Designing a minibinder against NADH dehydrogenase subunit E

The target was NADH dehydrogenase subunit E from Rhodobacterales.

Target sequence: MRTSLFIAAALAASLGQTAQAAGLKDEAEIRDGLLVVGMAYEISEKCGSIDARKLRGITTLLNLKSRARDLGYSSEEIDTYVDDKAEKKRLEGIARAQLVQLGVVPGEEETYCAVGRDQIAKGTGVGRLLR

Starting binder, 63 residues: MKEEYKEIADIKKEKLKKSGKLTEDLLEEFEEFEESLKKYAENGNEEDVKERIKALKKFVLEA

Computed backbone of the complex, before any changes:
Amino acid sequence: MRTSLFIAAALAASLGQTAQAAGLKDEAEIRDGLLVVGMAYEISEKCGSIDARKLRGITTLLNLKSRARDLGYSSEEIDTYVDDKAEKKRLEGIARAQLVQLGVVPGEEETYCAVGRDQIAKGTGVGRLLR
Amino acid sequence: MKEEYKEIADIKKEKLKKSGKLTEDLLEEFEEFEESLKKYAENGNEEDVKERIKALKKFVLEA
Repeated sequence: MRTSLFIAAALAASLGQTAQAAGLKDEAEIRDGLLVVGMAYEISEKCGSIDARKLRGITTLLNLKSRARDLGYSSEEIDTYVDDKAEKKRLEGIARAQLVQLGVVPGEEETYCAVGRDQIAKGTGVGRLLR
Repeated sequence: MKEEYKEIADIKKEKLKKSGKLTEDLLEEFEEFEESLKKYAENGNEEDVKERIKALKKFVLEA
């Protein structure tokens, strides 16, 4: 490695953990997993012909909690995050927006069913939570 | 605490078996659940895990 100016820039980035994640709301892996669960739930609630795999959903949430502890968060930090109603509302809004991007038209049940069937057929994270 | 979450899964499996709804697909989901719960229990201290598993019981029985 050259010992030029870019070493100083690389050293500034070497501890990026302090700049990358300030809390659970900023952990992309945890957030993305919760969004997948939220999207599956919304599909199952709005489309009467598709059911959520509720047990698999619970398993997914357990895995996310285990992962958050692996990342260094305490049980108290995890519970505080899970109980944060404002964050739950925010994530629900993101999940609904992603469903719209996939083809959902709010208020139109068949669009939820079509997206759900497509997710199941493709074997996506959302689709694996549906049947 | 491991006994409590295993008991929950066993109760649900037996109900589904009696109604003819315990498919091989659901058996796999129960295996996934039990493995994940075991890992969750091993990664925390016993008191923390005990409280979290107690709260989980309701959701599993309703699943």

All structures and binding effects described here were predicted by computation; none were measured.

Let's talk about D to R at position 25 and A to F at position 63, made together in the starting binder, our first template. D25 had formed a salt bridge with target R53, and A63 had rested on target K54 and L55. The pair was predicted to hurt binding. The binder shifted, R25 lay against target R131, and F63 found no steady partner. Putting a positive charge near arginines may have been costly, but neither edit was tested alone.

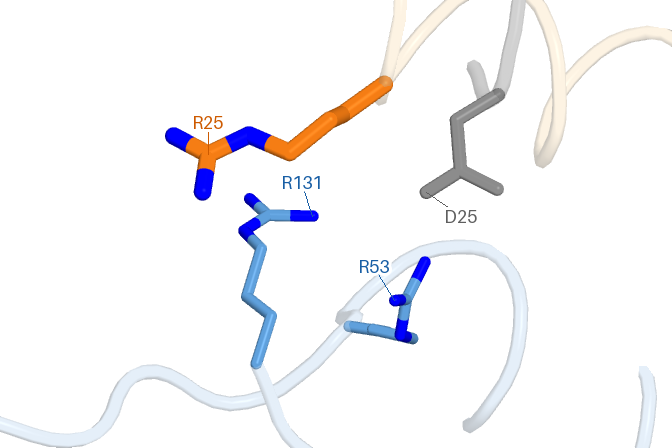
D to R at position 25 near target R53 and R131, with the old side chain gray, the new one orange and target residues blue. Here and below, any dashes link polar atoms that lie close in one sampled model; the text goes by what most predictions agree on, which may be fewer bonds.

Next came E to V at position 29, in helix 2, where the glutamate had lain against target R53 and R56 and paired with R53. This variant, set against the template, was a far weaker predicted binder. It could not be placed confidently on the target. Valine was probably too short and nonpolar for this site.

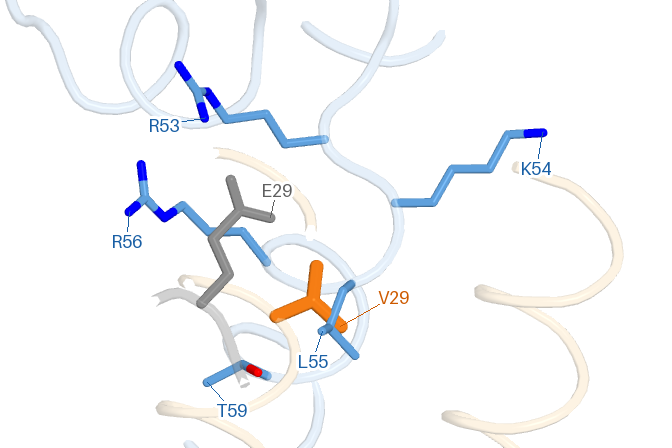
E to V at position 29, overlaid on the earlier pose, with target residues R53 to R56 and T59.

Y to L at position 40 replaced a helix 2 tyrosine that had touched target L62, K65 and R69. The binder bearing it performed about like the template in the prediction and was not kept. L40 only grazed target S66, but the binder moved and its E28 paired with target R56, perhaps offsetting the losses.

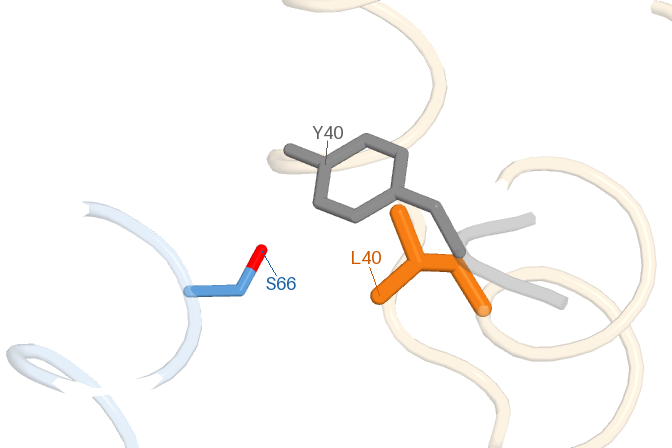
Y to L at position 40 near target S66, with the old binder overlaid on the new pose.

E to Q at position 29 came with R to Y at position 52, in helix 3. E29 had paired with target R53, and R52 with target D79. Versus the template, this variant was probably a far stronger binder, and it became the new template. In a shifted pose, Q29 hydrogen-bonded to the backbone of target L55 and R56, while Y52 packed against target L62 and hydrogen-bonded to N63. Binder D25 and E28 gained salt bridges to target R131 and R56. An amide suits exposed backbone, and tyrosine offers both a ring and a hydroxyl, but the credit could not be divided.

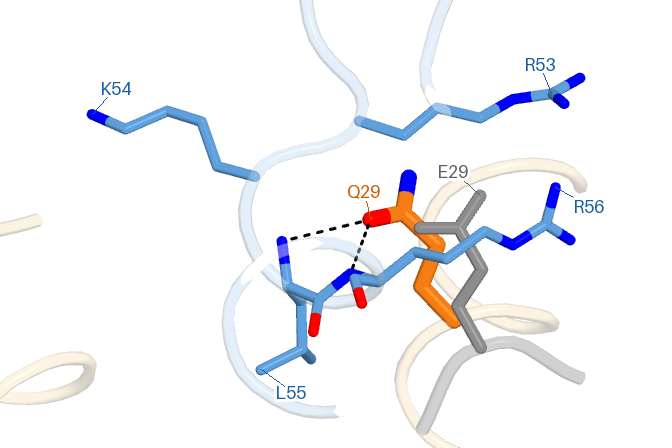
E to Q at position 29 with target R53, K54, L55 and R56.

Consider F to H at position 33, where the helix 2 phenylalanine had rested on target L55 and L62. The edit was predicted to hurt binding badly. H33 kept only L55, and as the binder shifted, its salt bridges from D25 to target R53 and from E28 to target R56 broke. A smaller, polar ring likely suited the leucines poorly.

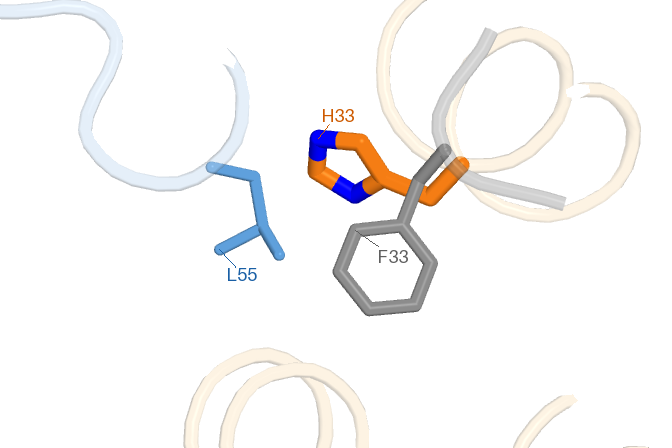
F to H at position 33 near target L55, with the old binder overlaid on the new pose.

Y to K at position 40 replaced a tyrosine that by now hydrogen-bonded to target N63 and S66 and packed against S66. The variant was a stronger predicted binder and became the template. K40 kept both hydrogen bonds, so the ring seemed dispensable, though the contacts did not explain the gain.

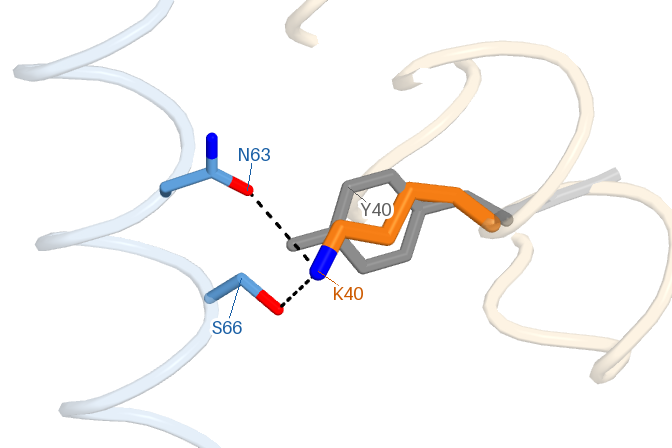
Y to K at position 40 with target N63 and S66.

T to D at position 23 was combined with F to H at position 33. T23, in a loop, had made no steady contact, while F33 had bridged target L55 and L62. The binder bearing both fell far below the template in the prediction. D23 formed a salt bridge with target R131, but H33 left both leucines and merely brushed target T59. Given its earlier result alone, histidine was the likelier cause.

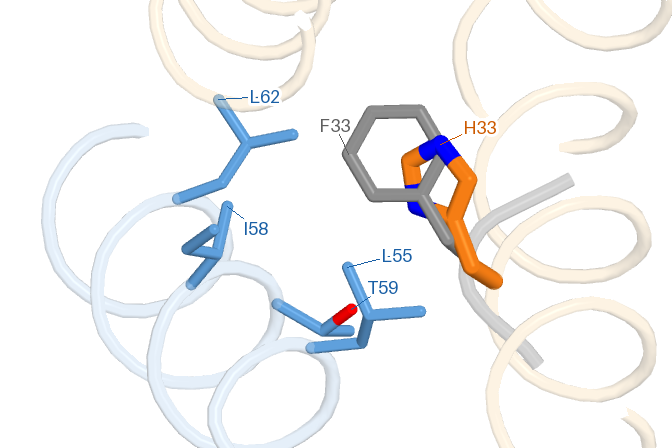
F to H at position 33 with target L55, I58, T59 and L62.

L to M at position 26 changed a helix 2 residue with no steady target contact. Versus the template, this variant was probably the stronger binder, and it was carried forward. M26 reached target L55, and binder E62 gained a salt bridge with target K54. Methionine's longer, flexible chain likely extended the nonpolar cover over L55.

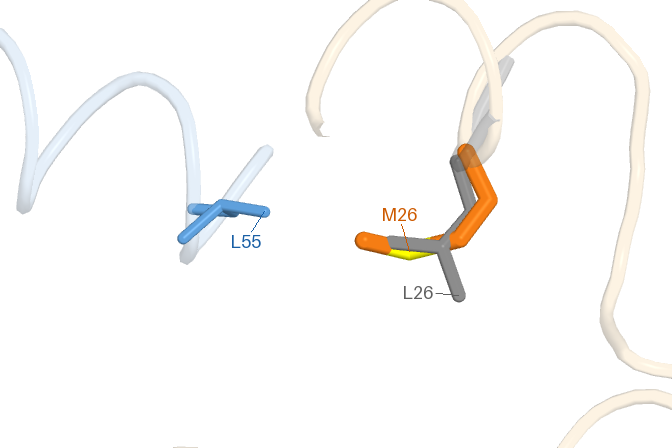
L to M at position 26 with target L55.

Now take F to L at position 33, again replacing the ring that spanned target L55 and L62. It was predicted to weaken binding greatly. L33 touched only L55, binder M26 lost that same leucine, and binder S36 and K40 lost their hydrogen bonds to target N63. Being nonpolar was apparently not enough without phenylalanine's size and shape.

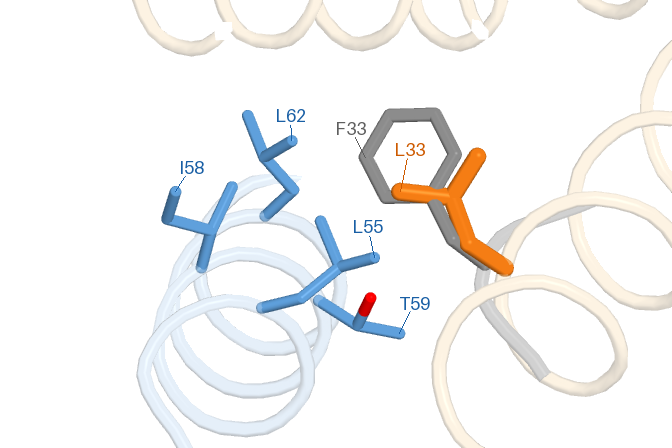
F to L at position 33 with target L55, I58, T59 and L62.

F to H at position 33 was then tried alone in the template containing M26, where F33 still lay on target L55 and L62. This variant was a far weaker predicted binder. No reliable pose emerged, suggesting that methionine could not stand in for the phenyl ring.

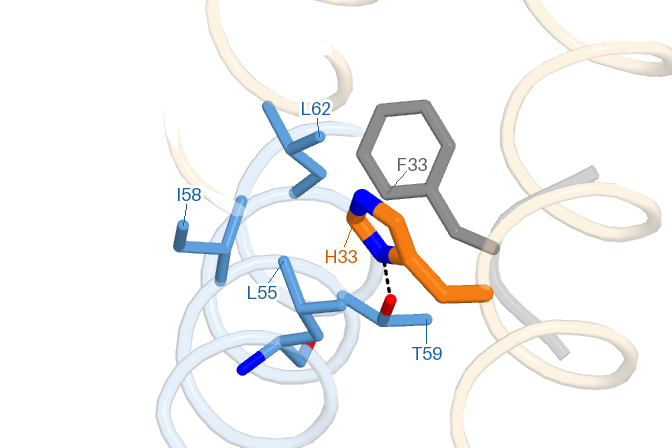
F to H at position 33 beside target L55, I58, T59 and L62.

K to L at position 6 accompanied F to H at position 33. K6, in helix 1, had no steady target partner, and F33 had its two target leucines. The binder bearing both was predicted to underperform the template by a wide margin. Its placement was uncertain, as with histidine alone, so little could be learned about position 6.

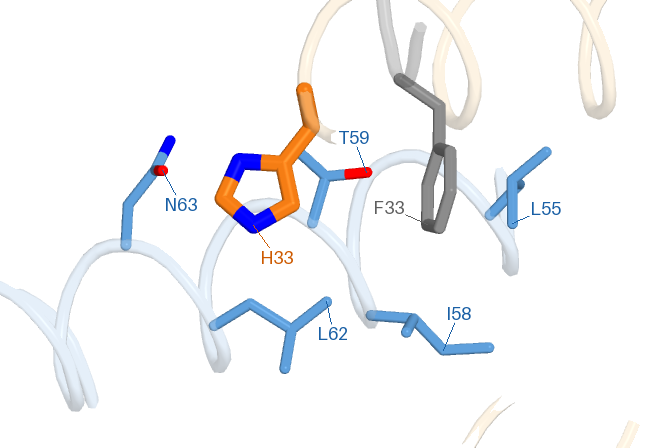
F to H at position 33 with target L55, I58, T59, L62 and N63.

E to D at position 51 shortened a helix 3 side chain that had formed a salt bridge with target K65. Versus the template, the variant was probably an equally good binder, and the template stayed. D51 paired with both target K65 and R69. Either acid seemed to serve, and the extra salt bridge brought no clear benefit.

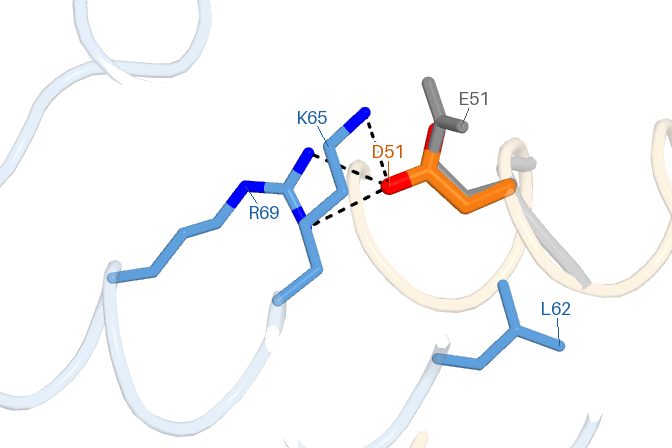
E to D at position 51 with target L62, K65 and R69.

Let's turn to E to N at position 32, in helix 2, where the glutamate had paired with target R56. The edit was predicted to hurt binding severely. The variant had no dependable pose. Asparagine is both neutral and shorter, so lost charge, lost reach or both could have been responsible.

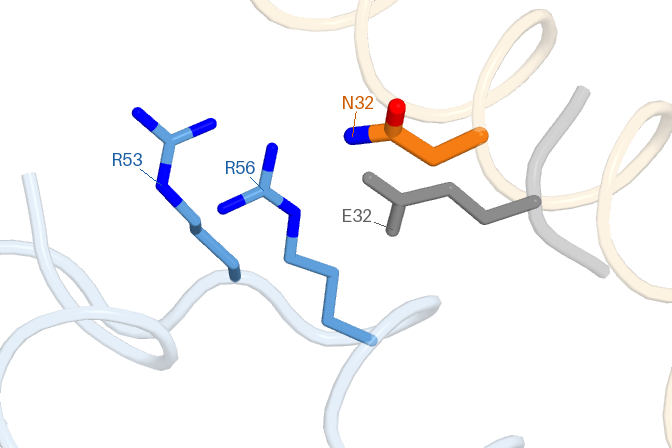
E to N at position 32 with target R53 and R56.

K to T at position 40 replaced the lysine that had hydrogen-bonded to target N63 and S66. Set against the template, this variant was a weaker predicted binder. T40 made no steady contact, binder D48 lost target S66, and binder A55 lost target L62. Threonine was probably too short, although leucine had been tolerated in the starting pose.

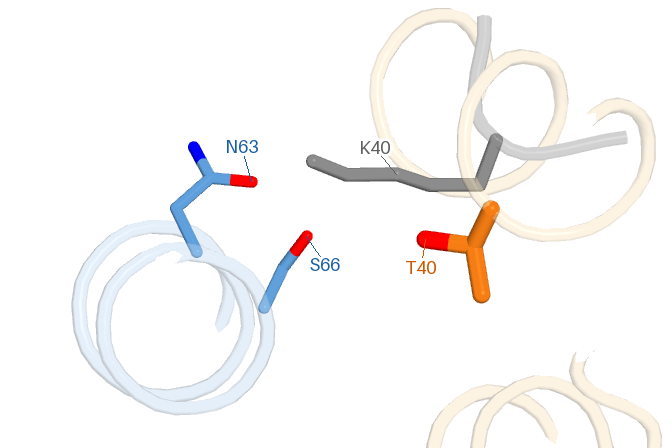
K to T at position 40 with target N63 and S66.

F to H at position 33 was also paired with K to N at position 54, in helix 3. F33 had covered target L55 and L62, whereas the binder's K54 had no steady contact. The binder bearing both did far worse than the template in the prediction. It could not be positioned with confidence, which histidine alone was enough to explain.

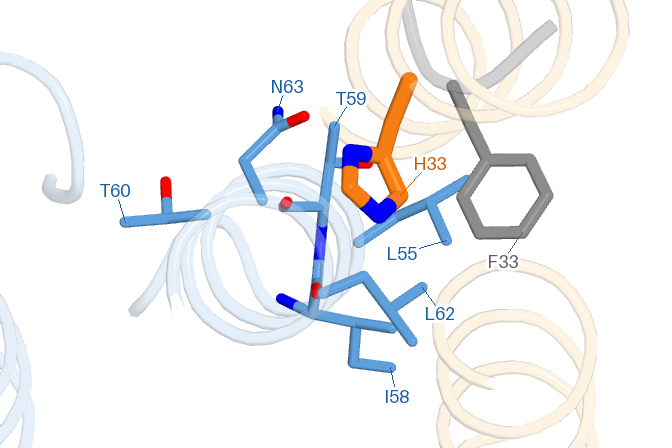
F to H at position 33, overlaid on the earlier pose, with target L55, I58, T59, T60, L62 and N63.

E to Q at position 32 swapped the glutamate paired with target R56 for an amide of similar length. Versus the template, this variant was probably a much weaker binder. Q32 found no steady partner, the pose shifted, and binder E28 and K40 lost their links to target R56 and N63. Taken with the asparagine result, this pointed to a need for negative charge.

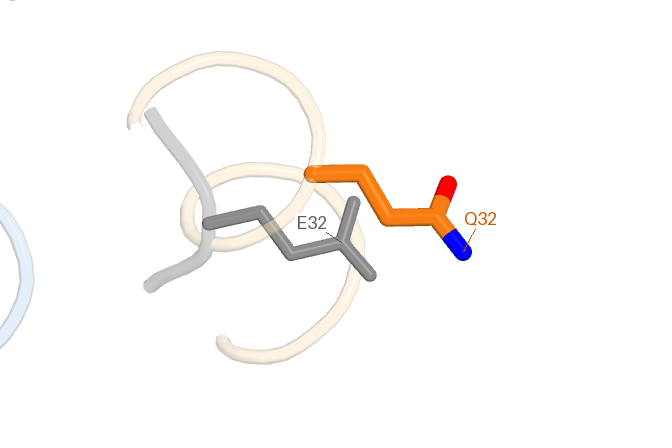
E to Q at position 32, with the old binder overlaid on the new pose and no target residue close enough to draw.

The best design carried L to M at position 26, E to Q at position 29, Y to K at position 40 and R to Y at position 52. It was predicted to bind far better than the starting binder, with a confidently modelled interface.

Final binder: MKEEYKEIADIKKEKLKKSGKLTEDMLEQFEEFEESLKKKAENGNEEDVKEYIKALKKFVLEA

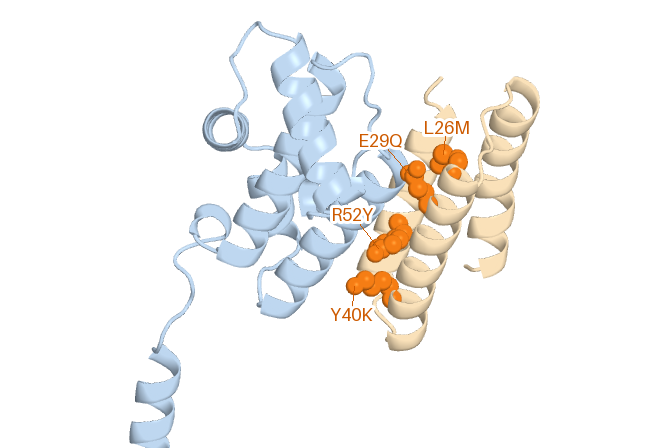
The final complex, with the target pale blue, the binder pale orange and the side chains that differ from the start as orange spheres.

The predictions favored nonpolar cover over target L55 and L62, centered on binder F33 and supported by M26, F30, Y52, A55 and F59. Around it, they favored acids facing the target's basic residues: D25 for R53 and R131, E28 and E32 for R56, D48 for R69, either acid at position 51 for K65, and E62 for K54. Long polar side chains completed the interface, with Q29 reaching the target backbone at L55 and R56, and K40 reaching target N63 and S66. Glutamine at 29 and tyrosine at 52 were supported only as a pair. The choices to avoid were histidine or leucine at 33, neutral amides at 32, valine at 29, threonine at 40, and the combination of arginine at 25 with phenylalanine at 63.